# Mutating an antibody Fv against a predicted DNA-binding protein

The starting design was an antibody Fv modelled against a predicted DNA-binding protein with a PD1-like DNA-binding motif, from Oscillospiraceae. The sequence shown may be a single domain of that protein.

Target: MPAIMNHKIGRLLAIRLGPGEDLLRGILESCQKYDFQNAALLSGIGSLKEVRIFNECLMSTTGEEIVYGYDQEPRAWGGRQGVMELCSVKGTVYTSPNGKSTHDLHVAFSNSAGTVLGGRLAEGSLVNLTAEIVIGELL

Starting design: VH: QVQLQQSGAELVKPGASVKISCKASGYTSEFVFFNWVKQRPGKGLEWIGQILLLNGRTNYNGKFKGKATLTADKSSSTAYMQFSSLTSEDSAVYFCARSEPVGPSGFDYWGQGTTLTVSS VL: DIQMTQTTSSLSASLGDRVSISCRASQDVKKALNWYQQKPDGTVKLLIHYASKLHSGVPSRFSGSGFGTDYSLTITNLEQEDIATYFCQQDDSSPLTFGAGTKLEIK

Structure prediction before any mutation:
């Protein structure tokens, strides 16, 4: 039997992150600023200059983050100037009982050759020009 | 590097109130918790509560709810803890400490501590 | 409330020794376990977070391990500056709680 949660959508929050901003922290900070205790990302697109993810299919033997960017391995993608398209960021955010922001956000991103990869979003994923994100409050 | 500067030692009488400050300087952010911790000799460390500088949201240890009031001034990156109806049980060293609102991170910066003495 | 137990209140060891300090939680804290050092002058510093992650600037002779309810801090090659009281702390659940501390002295 699936677990079912019946929510209403409350407020919508549209944010734009600028150059060098951390994608994950920007989303989480915006949710806290507007007191979104439980939220879903409805849309998220943009451009990134560095992507940090966890991906079980591509995880190193140490279990560390996989980093993509101009000067980064393991998949030296550095397309022209290391810029990647943020095709999607999706998932949920909530405030845990200890007051911290908790998330289950995943990204899909591509290089200039059109190769697409993805995984669970980690801190240190940096916006190139903009990231535009729509967040819905779950009530 | 972040530094937390607490206000100086306080000597007060029972029944009084006191307000202790904690100012962050250096590389600072509004998206941080300020935590308050009580240390009495032989009693170890007790977490009093936390306040998110960004929006003033608080989370208290139930043992200190009604005794301590946490506030913050975002523009000056300063957190405050106010006690009321002081007794000798409130004599202790009080620390402020910073923590991140996201991820598994401890209290990464601590103030120097403020000694509060409640005596007649 | 989650009770954090450090059964050893004090330790005495020699320079160069290896010591381990234990910390037990009354319930699973999911590796949300931190270690702090309090020097004799009262200053407090973070050593380890998330059970095993070394905080920036902390010497590599400090390490942490554990999961579930049982955690430990290990200090190798003890130095004079390691004279301090060591506290564990869980941050899985509110209220955040600390162990009673383990005082380390160097002979």

The heavy chain made most of the contacts. Its CDR-H1 and CDR-H2 rested on the target helix around Q32, while CDR-H3 reached from that helix to the strand carrying target S101. Light CDR-L3 touched the loop at target N98. Numbering is sequential along each chain, rather than by an antibody scheme.

Every structure and binding effect described here was computed, and however plausible, none was measured. Each step mutated the working design, meaning the best one up to that point, and was compared with it.

## The heavy chain against the helix and strand

The first step was heavy P101H, in CDR-H3, where the proline's backbone had hydrogen-bonded to the backbone of target S101. The binder with P101H was predicted to underperform the working design by a wide margin and was dropped. It could not be placed reliably on the target. A bulky ring may not have fitted where the backbones came so close.

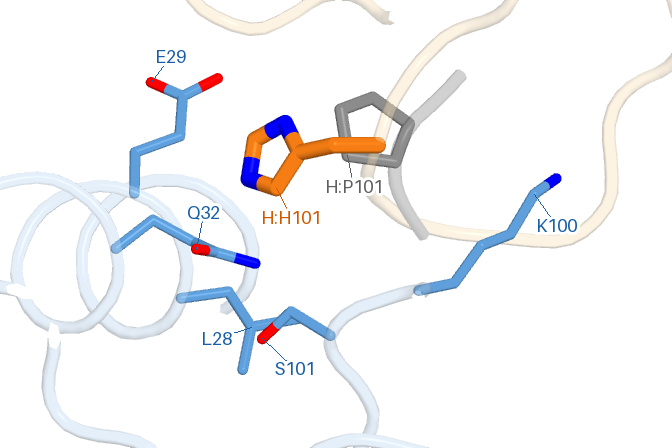
Heavy P101H near target L28, E29, Q32, K100 and S101, with the old side chain gray, the new one orange and target residues blue. These views use one predicted model apiece and draw its polar contacts as dashes; only those that persist from model to model count as bonds in the text.

Next came heavy L52Q, in CDR-H2, replacing a leucine that lay against target Q32. This seemed to leave predicted affinity far lower, so the leucine stayed. No dependable binding arrangement emerged, though glutamine may simply have been too long for the spot.

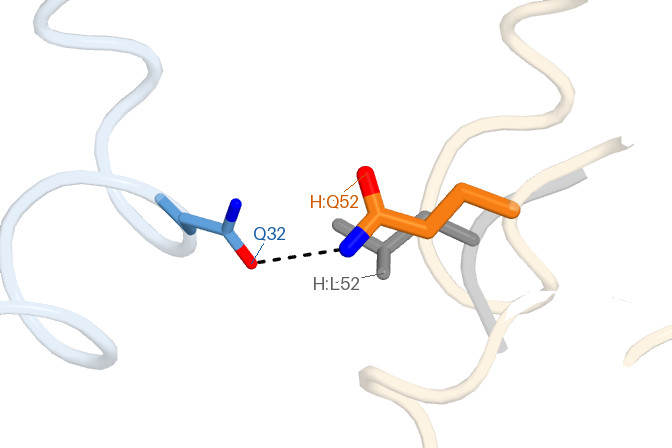
Heavy L52Q beside target Q32.

Heavy F31R changed a CDR-H1 phenylalanine that rested on target L28, E29 and Q32. Set against the working design, the variant's computed affinity came out far behind, and it was discarded. Its position on the target was uncertain. A flexible, charged arginine was probably a poor substitute for a flat ring covering the helix surface.

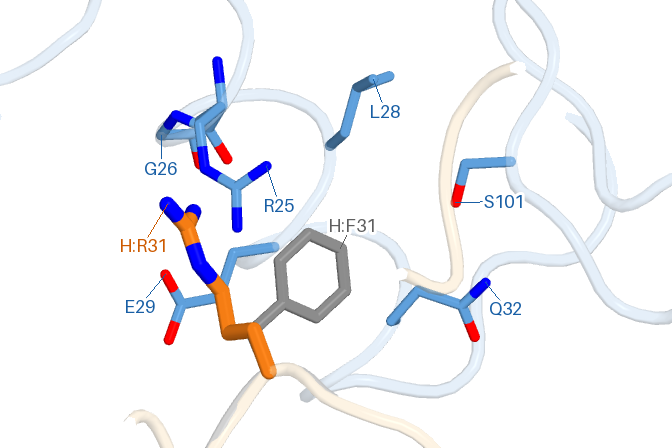
Heavy F31R, laid onto the earlier design's pose, with target R25, L28, E29 and Q32.

## The light chain and neighboring CDR-H3

Heavy S105N and light D91N were made together. The serine had only grazed target K100, and the aspartate's backbone had hydrogen-bonded to target N98. The double mutant was predicted to bind much less well than the working design and was set aside. It gave no trustworthy model of the complex. Removing a negative charge near target K100 may have hurt, but neither mutation was tested alone.

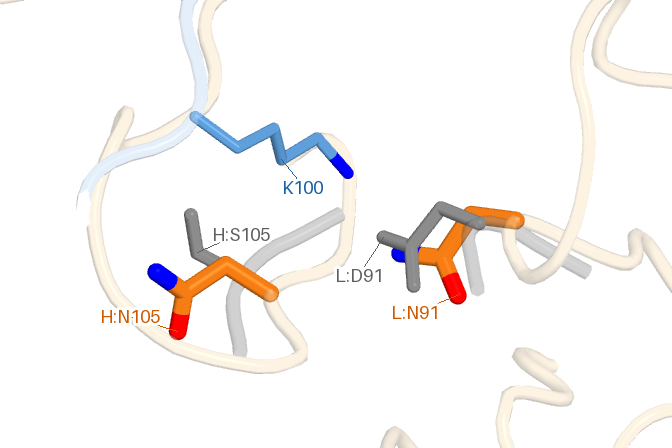
Light D91N and heavy S105N with target K100.

Light H55Q altered a CDR-L2 histidine that had no consistent contact with the target. It appeared to leave predicted affinity higher, and it joined the working design. The glutamine made no lasting contact either, so the contacts did not explain the gain.

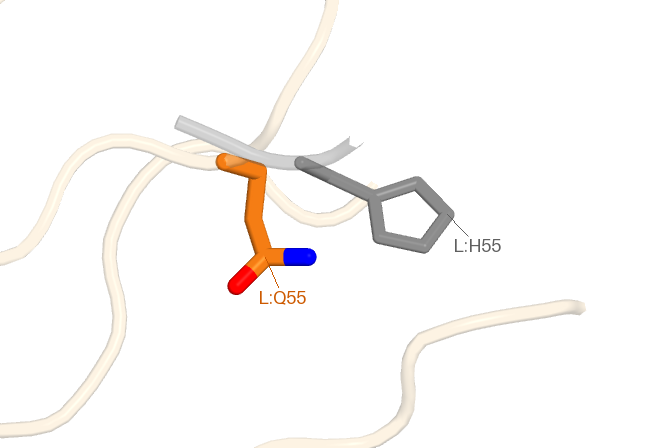
Light H55Q, with no target residue near enough to draw.

## Around target Q32

The next step combined heavy L52N and heavy P101S, replacing the leucine against target Q32 and the proline paired with the target strand. In computed affinity, the variant came out ahead of the working design, and both mutations were kept.

Heavy N52 now hydrogen-bonded to target Q32. Heavy S101 did so through both backbone and side chain, while retaining the backbone pairing with target S101. Elsewhere, heavy R57 settled against target Q37, heavy F31 left target L28, and heavy N55 lost its bond to the backbone of target Q32. Short polar side chains plausibly suited the glutamine's amide, although this step alone could not divide the credit.

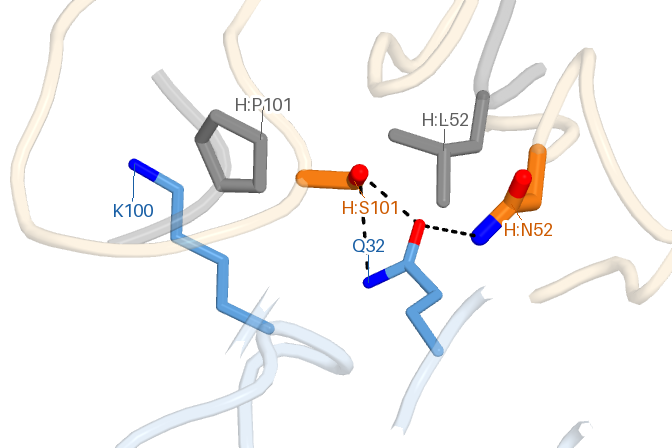
Heavy P101S and L52N with target Q32 and K100.

Heavy L54Q replaced a CDR-H2 leucine lying on target Q32 and K33. The binder with L54Q roughly matched the working design in predicted affinity and was not adopted. Glutamine leaned on the same residues, suggesting that this contact did not require a hydrophobic side chain.

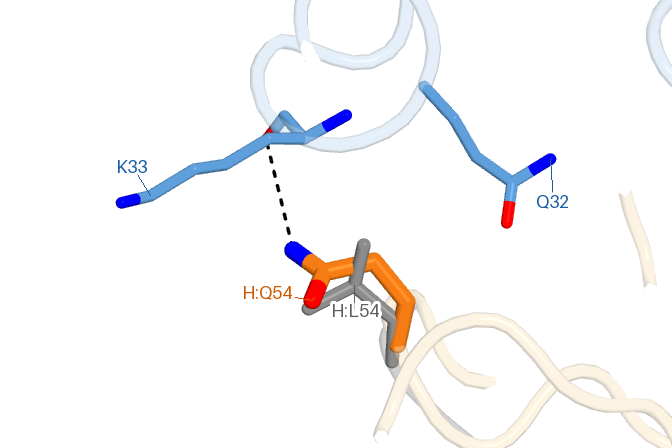
Heavy L54Q against target Q32 and K33.

## CDR-H3 and CDR-L3 near target R25 and K100

Heavy V102T and heavy G103T came as a pair. The valine had touched target L28, and the glycine's backbone had hydrogen-bonded to target K100 and S101. Together they seemed to leave predicted affinity about where it was, so neither was kept.

Heavy T102 lay on target L28 and E29, while heavy T103 hydrogen-bonded to target R25 and touched target E123. The glycine's bonds disappeared, as did those from heavy S105 to target K100. Gains and losses may have cancelled.

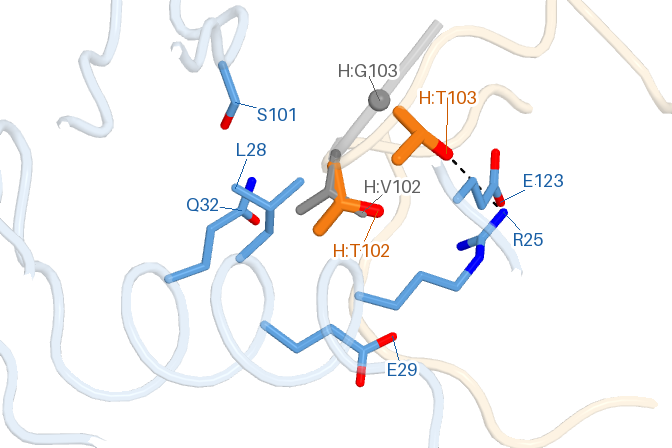
Heavy V102T and G103T with target R25, L28, E29, Q32, S101 and E123.

Heavy E100W and light D91Y exchanged acids for aromatics. The glutamate had formed a salt bridge with target R25, albeit close to the like charge of target E123. The aspartate, in this design, had a salt bridge with target K100 as well as its backbone bond to target N98. The variant's computed affinity came out behind the working design's, and the acids stayed.

The tryptophan only brushed target R25 and K100, and the tyrosine kept just the backbone bond. Heavy E30 gained a salt bridge with target K33, while heavy S105 lost its backbone bond to target K100. Giving up the original charge pairs was the likely cost, though each mutation's share was unknown.

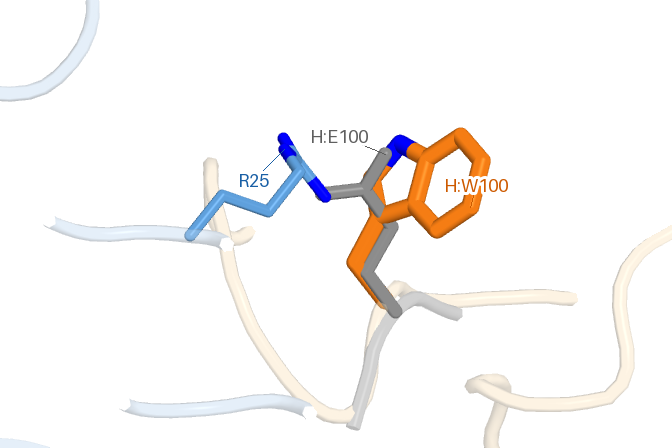
Heavy E100W beside target R25.

Light D91E lengthened that same aspartate, the partner of target N98 and K100. This binder was predicted to perform about as well as the working design, which remained unchanged. Glutamate preserved both interactions and also rested against the lysine, whose backbone-bonding partner shifted from heavy S105 to heavy E100. Charge seemed to matter more than length here.

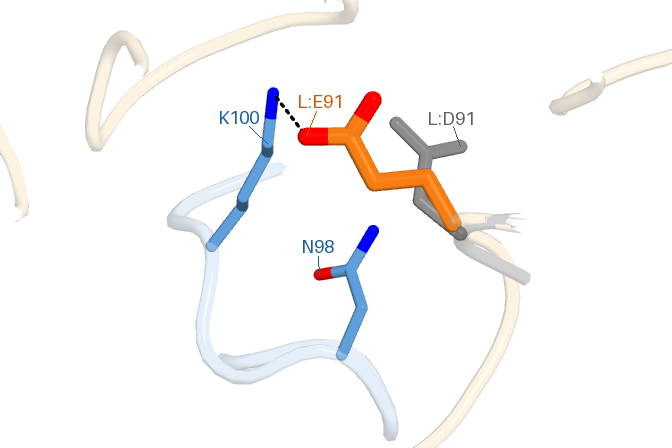
Light D91E with target N98 and K100.

Heavy G103L returned to the glycine whose backbone bonded to target K100 and S101. The mutation appeared to raise predicted affinity and was carried forward.

Leucine nestled against target L24, R25, L28 and E123. Heavy E30 gained a salt bridge with target K33, heavy N59 met target N98, and heavy V102 reached target Q32. Hydrogen bonds from the glycine, heavy S105 and light D91 were lost. Covering the target's leucines probably outweighed those losses, something the smaller, polar threonine had not achieved.

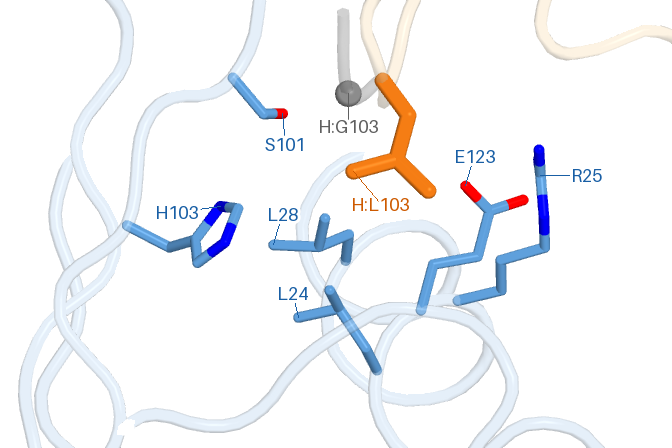
Heavy G103L among target L24, R25, L28, S101, H103 and E123.

## CDR-H2 and CDR-H3 along the helix

Heavy R57K changed a CDR-H2 arginine that by then formed a salt bridge with target D35. Its computed affinity came out about even with the working design's, and arginine was retained. Lysine made the same bridge, so either positive side chain apparently served.

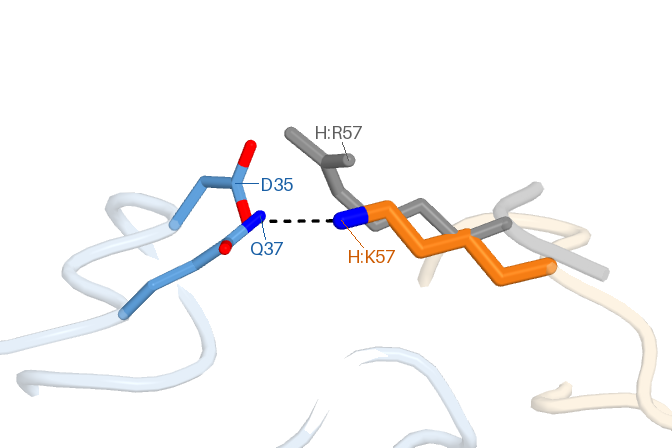
Heavy R57K near target D35 and Q37.

Heavy L54Q was tried again, now that the leucine touched only target Q32. The binder was predicted to roughly match the working design and was passed over. Glutamine lay against target K33 instead, and heavy E30 lost its salt bridge to that lysine. The position again looked tolerant.

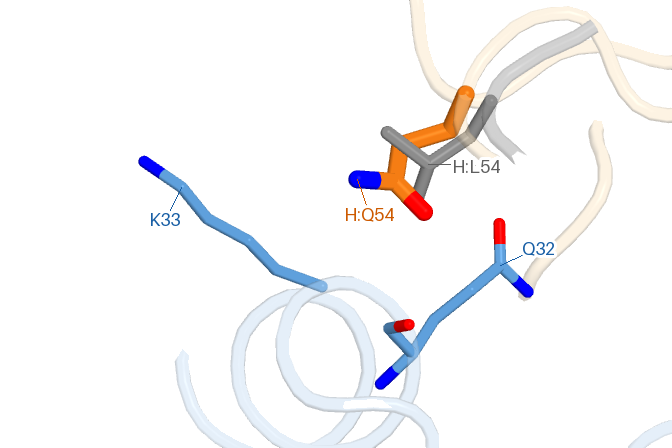
Heavy L54Q with target Q32 and K33.

Heavy N52S shortened the asparagine that hydrogen-bonded to target Q32. It seemed to leave predicted affinity essentially unchanged, and asparagine stayed. Serine had no persistent target contact, which suggested that the hydrogen bond was dispensable in this design.

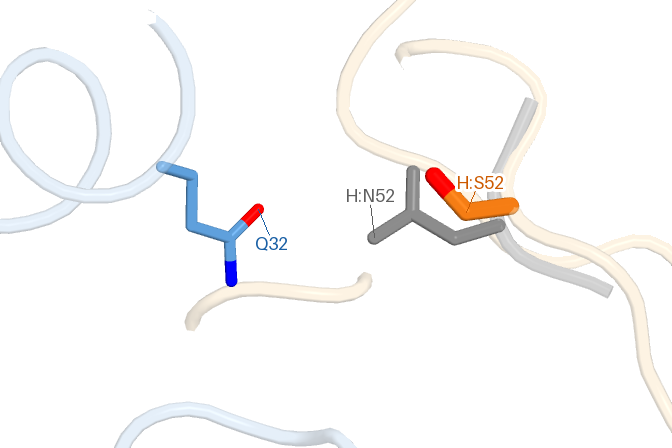
Heavy N52S beside target Q32.

Heavy S101P restored the original proline in place of the serine, whose backbone and side chain bonded to target Q32. The variant's computed affinity came out far behind the working design's, so serine was kept.

Proline held the backbone bond to target Q32 and paired with target S101, but had no hydroxyl to offer. Heavy F31 gained contact with target R25 and L28, and heavy L54 with target K33. Meanwhile, the contacts of heavy E30 with target K33, heavy N59 with target N98 and heavy V102 with target E29 were lost. The serine's hydroxyl, and perhaps its freer backbone, appeared to be important. Alongside N52S, this pointed to P101S as the likelier source of the earlier joint gain.

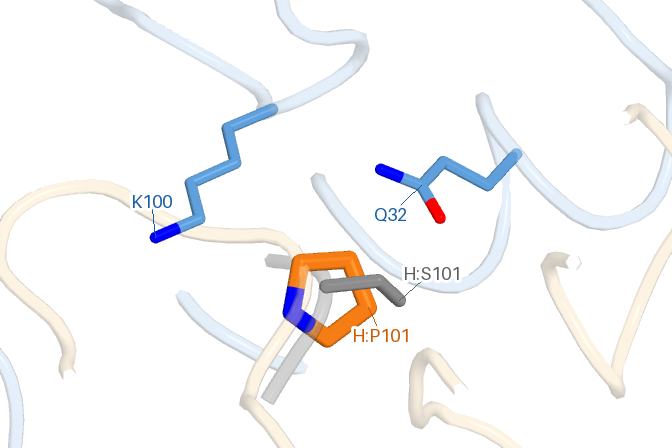
Heavy S101P with target Q32 and K100.

## The interface as a whole

The best design carried light H55Q and heavy L52N, P101S and G103L. It was predicted to bind far better than the starting design, and its interface was modelled with confidence.

Final design: VH: QVQLQQSGAELVKPGASVKISCKASGYTSEFVFFNWVKQRPGKGLEWIGQINLLNGRTNYNGKFKGKATLTADKSSSTAYMQFSSLTSEDSAVYFCARSESVLPSGFDYWGQGTTLTVSS VL: DIQMTQTTSSLSASLGDRVSISCRASQDVKKALNWYQQKPDGTVKLLIHYASKLQSGVPSRFSGSGFGTDYSLTITNLEQEDIATYFCQQDDSSPLTFGAGTKLEIK

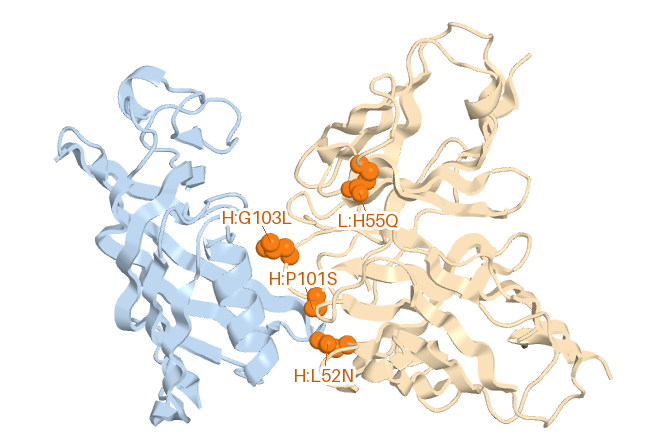
The final complex, with the target pale blue, the binder pale orange and side chains that differ from the start shown as orange spheres.

The predictions favored a binder centered on the target helix, with a small polar serine at heavy 101 bonding to target Q32 and a hydrophobic leucine at heavy 103 covering target L24 and L28. Heavy F31 and V102 filled out the packing along the helix. Around that core, the models favored keeping complementary charges: an acid at heavy 100 for target R25, an acid at light 91 near target K100, and arginine or lysine at heavy 57 for target D35. Heavy E30 also paired with target K33, but was never varied.

Heavy 52 accepted asparagine or serine, heavy 54 accepted leucine or glutamine, and glutamine was preferred at light 55 for no visible reason. The predictions argued against histidine or proline at heavy 101, arginine at heavy 31 and glutamine at heavy 52. They also discouraged removing the acids at heavy 100 and light 91, although that evidence came only from paired mutations.